Interviewer: How can a nanobody grip a surface where greasy side chains sit beside acidic ones, spread over helix, strand and loop? That is the problem posed by this polymerase beta nucleotidyltransferase domain-containing protein from the Bacteroidota/Chlorobiota group.

The target sequence: MSDPYASYRATMRRRGEQARREQERRRRRARTTARRVAAYLRRTYGADRVVLFGSIAGEEIPLGPRSDIDLAVWGLDAADYFEAVARVQDEAAPFPVDLVRIEQCPESLRNVIQREGREL

The starting nanobody: QVQLVESGGGLVQAGGSLRLSCAASGFTISRYDTGWYRQAPGKQRELVAAILSSGSTIYADFVEGRFTISRGNAKNTVYLQMNSLSVEDTAVYYCATPIISYELGHGTYWGQGTQVTVSS

This is the structural model for those sequences.
């Protein structure tokens, strides 16, 4: 005998699985993009280190449609940093990028980056 | 809550002057570094000038002494005085403030931009 709700539950399961796969694909694309941006920062500005942190670096936080790539960078002076802030947007399109200069980070954010970050 | 709004753009003849304003709300702009950027159609967004929380200033080479960045603390606003404008200065001008605070969040806040058009 058919369960009158079986079709509904099957549809909801499929939507859930599709959403998870979409999240996984988007996270992979964002991480690939982040690695490209890190290489750009090292080549163009001589960055010493680049660390991915935030929601793209983790696996448990759902990504929004406009989730930022969060990068911490070491070894840029202020002029290079301000130029890089604009340039990385082009390198990372269509992903938005937040670029954080570690030398100016408060201790609490530095600790988050150290605990949860992924060196690129 | 954090917002930057640019104003002061418009149409001006070559050789003329404009003063752009970047009004901040939701934070004290003098506690952070703020940059003016510009983007012409089909071009990368590029740094024009920056003012650091210390009051130190940075200018792109193409500015050649024609522009002055400043800060008005009473109005919570960063200004860009642009003199001796030429057709090459035609662009959308953006202000941006990198904010690094766990209370306000981390990231670069951008305004929506103000159009500057220089006619010959």
């Amino acid at each position: 005998m058919s369960d009158p709700y079986a079709s509904y539950r099957a549809t909801m399961r499929r939507r859930g699985e599709q959403a998870r796969r979409e999240q996984e694909r988007r996270r992979r694309r964002a991480r690939t993009t982040a690695r490209r941006v890190a290489a750009y920062l090292r080549r163009t500005y001589g960055a010493d280190r680049v660390v991915l942190f935030g929601s793209i670096a983790g696996e448990e936080i759902p990504l929004g449609p406009r989730s930022d790539i969060d990068l911490a960078v070491w070894g840029l002076d202020a002029a290079d940093y301000f130029e890089a802030v604009a340039r990385v947007q082009d390198e990372a399109a269509p992903f938005p990028v937040d670029l954080v200069r570690i030398e100016q980070c408060p201790e609490s954010l530095r600790n988050v980056i150290q605990r949860e970050g992924r060196e690129l | 809550q954090v917002q930057l709004v640019e104003s002061g753009g418009g149409l001006v003849q070559a050789g003329g002057s404009l003063r752009l304003s970047c009004a901040a709300s939701g934070f004290t702009i003098s506690r952070y570094d703020t940059g003016w950027y510009r983007q012409a159609p089909g071009k990368q967004r590029e740094l024009v000038a920056a003012i650091l929380s210390s009051g130190s200033t940075i200018y792109a080479d193409f500015v050649e002494g024609r522009f002055t960045i400043s800060r008005g603390n009473a109005k919570n606003t960063v200004y860009l005085q642009m003199n001796s404008l030429s057709v090459e200065d035609t662009a959308v001008y953006y202000c941006a403030t990198p904010i690094i605070s766990y209370e306000l969040g981390h990231g670069t806040y951008w305004g929506q931009g103000t159009q500057v058009t220089v006619s010959s």

Designer: It has to cover nonpolar surface while leaving polar groups with partners. All structures and outcomes here are a model's predictions, plausible but unmeasured. Numbering runs sequentially along each chain, without an antibody scheme.

Interviewer: Start with G35L+I100Q. Binder Gly35 grazes target Phe82, and binder Ile100 rests on target Val100 and Pro106. What happens?

Designer: Predicted binding is weaker. Leu35 meets target Phe82, while Gln100 hydrogen-bonds to target Tyr81 and keeps Val100. Losing target Pro106, and binder Pro98's contact with Phe82, may outweigh those gains.

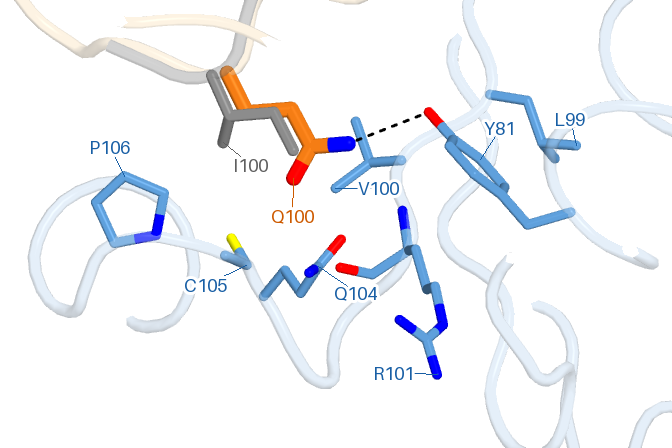
I100Q near target Tyr81, Val100 and Pro106, with the old side chain gray, the new one orange and target residues blue. In every panel, a dashed line is a polar contact in that particular model; the text counts only contacts that most of the models share.

Interviewer: What about I58L, where the CDR2 isoleucine lies against target Ala78 and Ala79?

Designer: The score is essentially unchanged, so the starting design stays. Leucine covers the same alanines, as its similar size and greasiness would suggest.

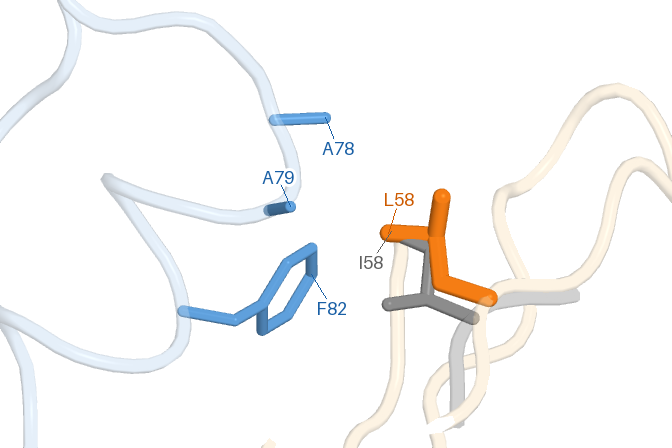
I58L beside target Ala78, Ala79 and Phe82.

Interviewer: D33N+I58V shortens that isoleucine and changes Asp33 in CDR1, which touches target Phe82 and hydrogen-bonds to Gln104.

Designer: It is a far poorer predicted binder. No reliable pose emerges, so contacts cannot explain why, and neither mutation can be singled out.

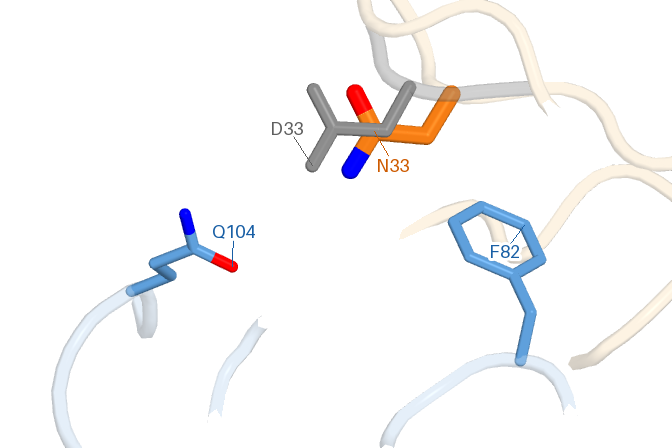
D33N with target Phe82 and Gln104.

Interviewer: In CDR3, Pro98 sits on target Tyr81 and Phe82, and Gly107 brushes target Asp98. How does P98E+G107R fare?

Designer: It underperforms in silico. Glu98 hydrogen-bonds to target Tyr81 and Arg107 forms a salt bridge with target Asp68. These perhaps fail to repay the lost Phe82 contact and binder His106's lost bond to target Asp70.

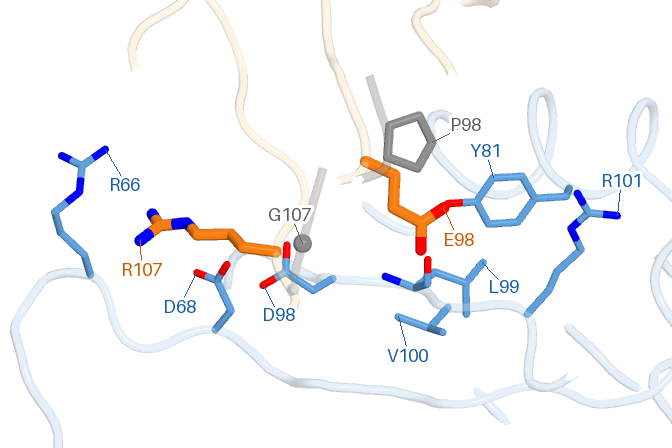
P98E+G107R among target Asp68, Tyr81 and Asp98.

Interviewer: And H106R+T108W? Binder His106 touches target Phe53 and bonds to Asp70, while binder Thr108 uses its backbone to bond to target Asp98.

Designer: This pair is superior by the score and becomes the best design so far. Arg106 forms salt bridges with target Asp70 and Asp98 and lies against Phe53 and Leu109. Trp108 covers target Tyr81, Phe82 and Val85, hydrogen-bonding to Tyr81 and the Leu99 backbone. Charge pairing and aromatic burial could each contribute.

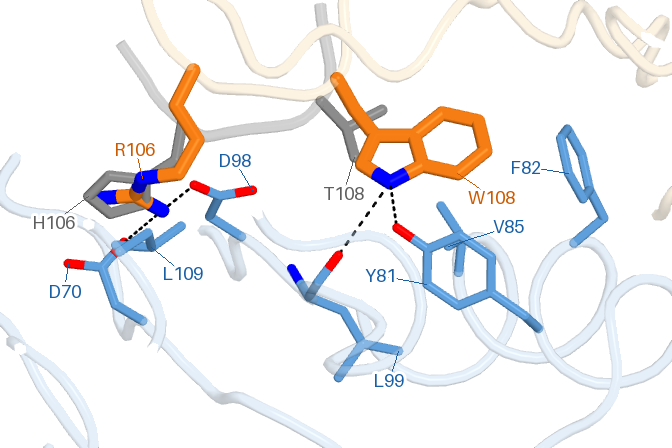
H106R+T108W with target Asp70, Tyr81, Phe82, Val85 and Asp98.

Interviewer: From there, D33L+W108L replaces both that tryptophan and the aspartate bonded to target Gln104.

Designer: It is expected to be a weaker binder. The nanobody docks differently, with Leu33 on target Tyr81, Phe82 and Val85, and Leu108 on target Phe82 and Glu83. Neither side chain can hydrogen-bond, which may matter.

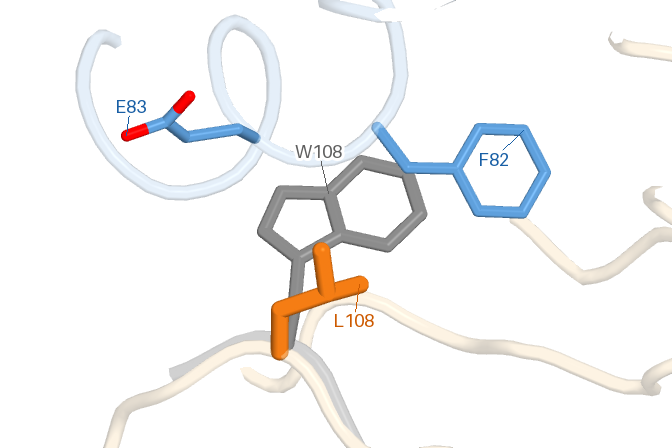
W108L by target Phe82 and Glu83, with the old binder laid onto the new pose.

Interviewer: L52Y+W108V also removes the tryptophan, and alters CDR2's Leu52, which contacts target Ala78 and Phe82.

Designer: That is inferior by the score. Tyr52 bonds to the backbone of target Ala78, but Val108 reaches only target Val85, and binder Ile58 leaves both alanines. Thinner coverage of the helix is a plausible cause.

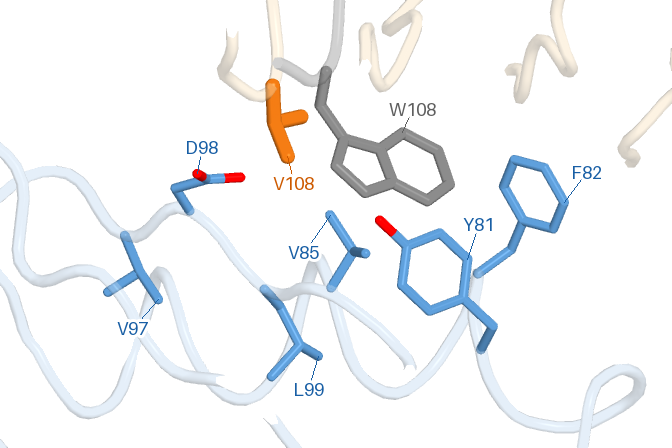
W108V near target Tyr81, Phe82 and Val85.

Interviewer: What does I58S+R106N do, changing the isoleucine on the target alanines and the salt-bridging arginine?

Designer: Predicted binding is much weaker. Ser58 finds no lasting contact, and Asn106 keeps only target Leu109. Binder Asp33 and Gln44 lose hydrogen bonds too, so the cost probably has several sources.

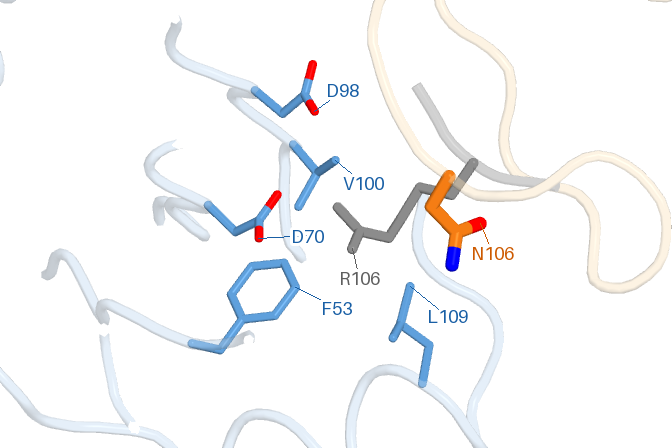
R106N among target Phe53, Asp70, Asp98 and Leu109.

Interviewer: A50I+I58E changes the same isoleucine along with CDR2's Ala50, which touches target Phe82.

Designer: It underperforms badly in silico. Ile50 still meets Phe82, but the pose shifts and Glu58 has no stable partner. A charge probably suits the target alanines poorly, though the added bulk at 50 may contribute.

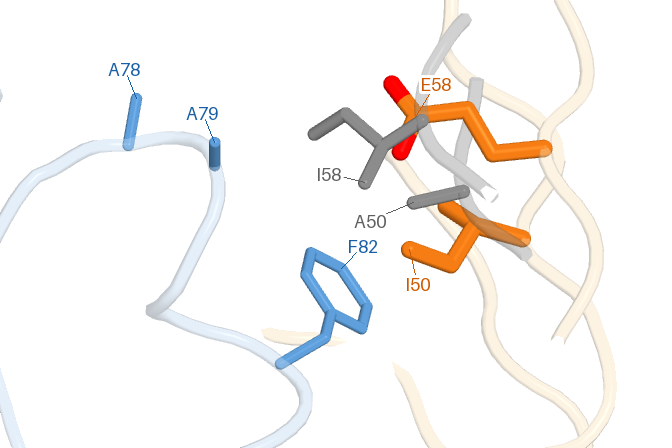
A50I+I58E beside target Ala78, Ala79 and Phe82.

Interviewer: Consider I99G+W108I. Binder Ile99 has no consistent contact, whereas Trp108 spans target Tyr81, Phe82 and Val85.

Designer: This is a better predicted binder, and both mutations carry forward. In a shifted pose, the Gly99 backbone bonds to target Asp98, while Ile108 leans on that residue and bonds through its backbone to target Asp68. Glycine's flexibility may let CDR3 settle against the strand.

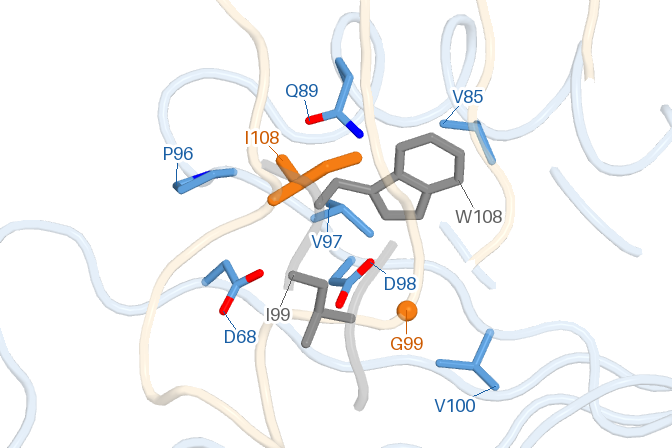
I99G+W108I near target Asp68, Val85 and Asp98, with the old binder laid onto the new pose.

Interviewer: Binder Pro98 now rests on target Tyr81 and Val85. What comes of P98F?

Designer: A poorer predicted binder. Phe98 adds contact with target Phe82, but the pose moves and binder Gly99 loses its bond. Proline's compact ring may help shape the loop.

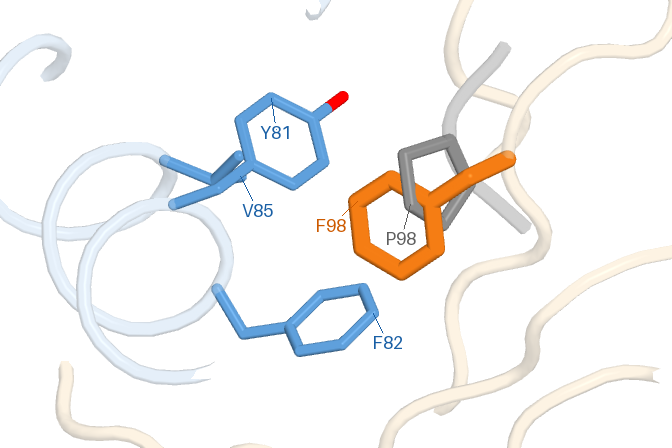
P98F with target Tyr81, Phe82 and Val85, the old binder overlaid on the new pose.

Interviewer: And P98L+R106K, changing that proline and binder Arg106, which now only skims target Asp68?

Designer: It is far inferior by the score. Leu98 touches target Tyr81 and Phe82, and Lys106 forms a salt bridge with Asp68. Yet the pose shifts and Gly99's bond goes again, suggesting a disturbed loop.

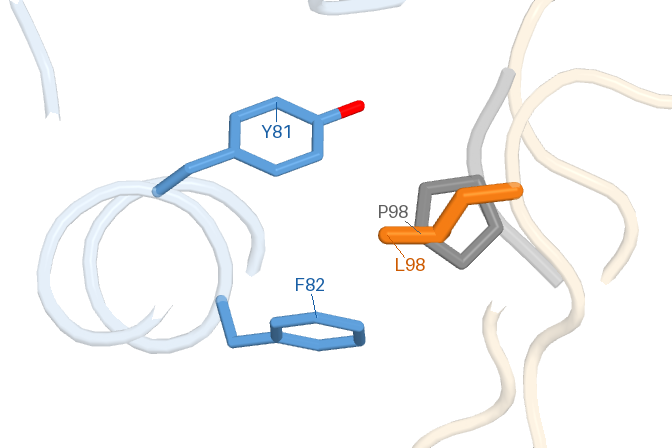
P98L by target Tyr81 and Phe82, the old binder overlaid on the new pose.

Interviewer: What about R106K alone, at that same glancing contact?

Designer: Predicted binding is about the same, and arginine stays. Lysine also just skims target Asp68, although binder Tyr102 loses a bond to target Glu116. This points to P98L, alone or in combination, as the previous trial's problem.

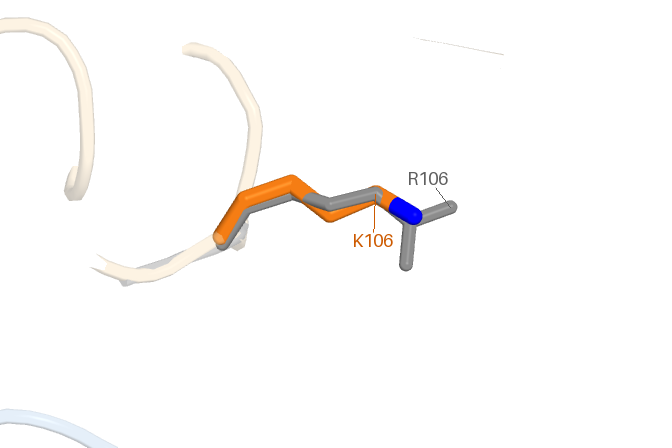
R106K, with no target residue close enough to draw.

Interviewer: P98W+S101R replaces the proline and binder Ser101, which hydrogen-bonds to target Asp68, Asp70 and, through its backbone, Asp98.

Designer: The variant is expected to be a much weaker binder. It has no dependable pose, so crowding by the large side chains is only a guess.

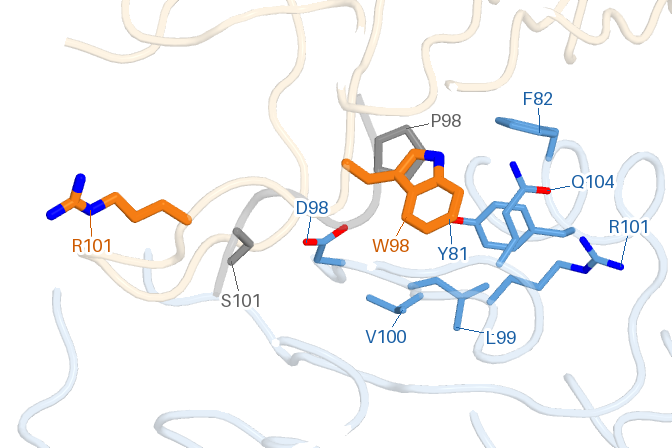
P98W+S101R laid onto the earlier design's pose, near target Tyr81, Phe82 and Asp98.

Interviewer: How about G99L, at the glycine whose backbone bonds to target Asp98?

Designer: It underperforms the best design so far in silico. The leucine reaches target Pro106, but binder positions 99 and 100 lose their backbone bonds to Asp98, and Ser101 its bond to target Asp68. That fits glycine permitting this loop shape.

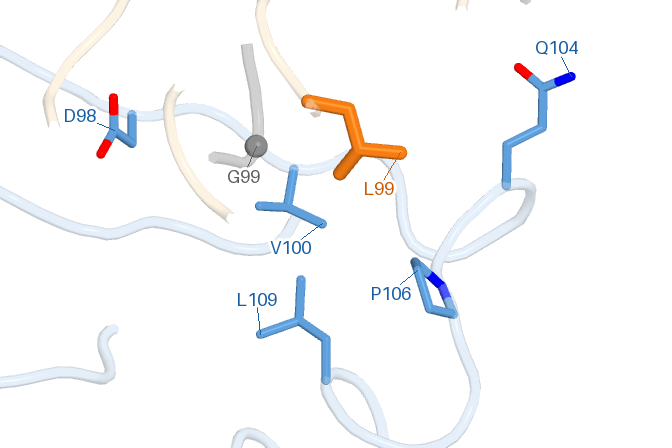
G99L near target Asp98, Val100 and Pro106.

Interviewer: P98T+S101R revisits the proline on the target helix and the serine among the target aspartates.

Designer: Predicted binding is far weaker. Thr98 retains only target Tyr81, Arg101 finds no regular partner, and those same backbone bonds vanish. Positive charge near acids apparently needs suitable geometry, though the two mutations remain confounded.

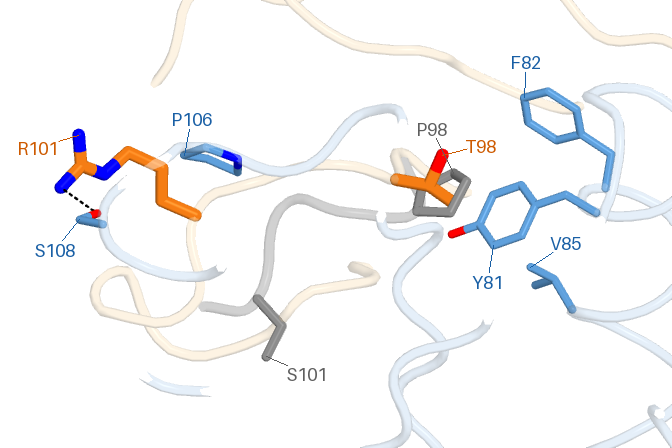
P98T+S101R with target Tyr81, Val85 and Pro106, the old binder laid onto the new pose.

Interviewer: Take D33A+I58L. Both binder residues now touch target Phe82, and Ile58 also covers the alanines.

Designer: It is a much poorer predicted binder. Ala33 loses contact, and a different pose puts Leu58 on target Tyr81, Val100 and Gln104. Since I58L was neutral earlier, D33A is the likelier cause, although the background has changed.

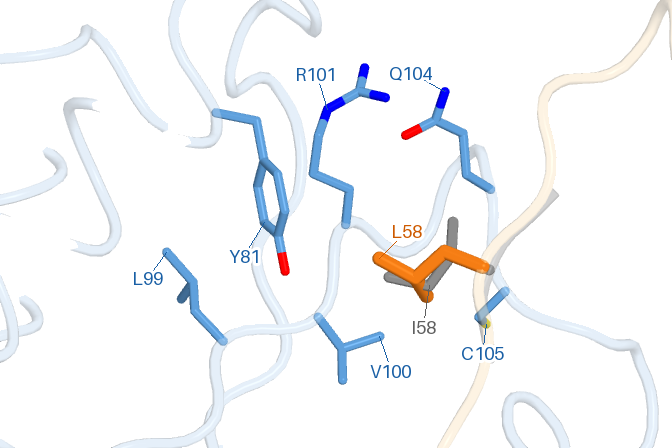
I58L near target Tyr81, Val100 and Gln104, the old binder laid onto the new pose.

Interviewer: And G107Y? That binder glycine hardly reaches target Arg66 and Asp68.

Designer: It outperforms in silico and is kept. As the pose shifts, Tyr107 nestles against target Leu99, Val100, Cys105 and Leu109, its backbone bonding to Asp98. Binder Asp33 regains its bond to target Gln104. Covering that nonpolar patch probably explains the gain.

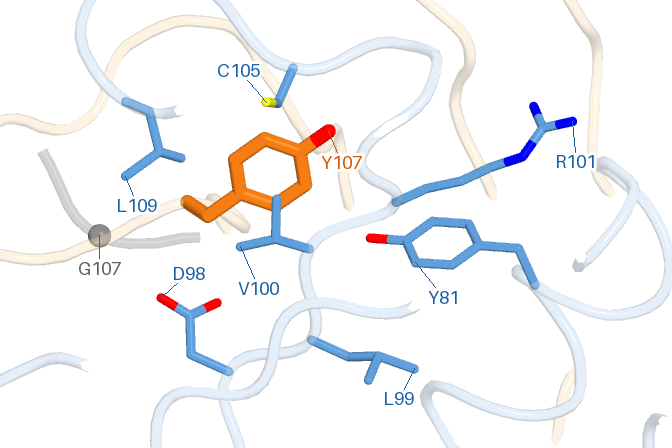
G107Y among target Asp98, Leu99, Val100, Cys105 and Leu109, the old binder laid onto the new pose.

Interviewer: Which design comes out best overall?

Designer: The one carrying I99G+H106R+G107Y+T108I. Its predicted binding is far stronger than the starting design's, and its interface is confidently modelled.

Its sequence: QVQLVESGGGLVQAGGSLRLSCAASGFTISRYDTGWYRQAPGKQRELVAAILSSGSTIYADFVEGRFTISRGNAKNTVYLQMNSLSVEDTAVYYCATPGISYELGRYIYWGQGTQVTVSS

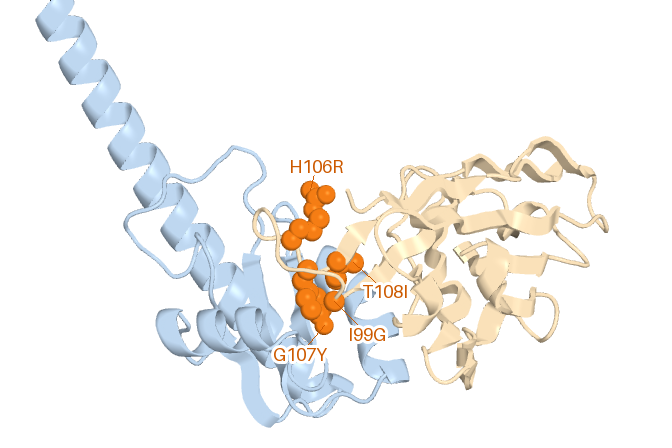
The final complex, target pale blue and binder pale orange, with side chains that differ from the start as orange spheres.

Interviewer: So what does this target want from a binder?

Designer: The predictions favor surrounding target Phe82 with binder Asp33, Tyr37, Leu47, Ala50 and Pro98, with aliphatic side chains at binder 52 and 58 by the helix alanines, and binder Ile108 and Trp110 on target Val85. In CDR3 they favor glycine at 99, backbone bonds from 107 and 108 to target Asp98, and tyrosines at 102 and 107 on the nonpolar patch around target Leu109. Arginine and lysine look alike at binder 106, which has no steady contact in the final pose.

They disfavor replacing binder Pro98 or restoring bulk at 99. Less certainly, because the evidence comes from paired mutations, they disfavor replacing Asp33, making 58 polar, or putting arginine at 101. A new salt bridge or extra contact seems worth little when it displaces the rest of the loop.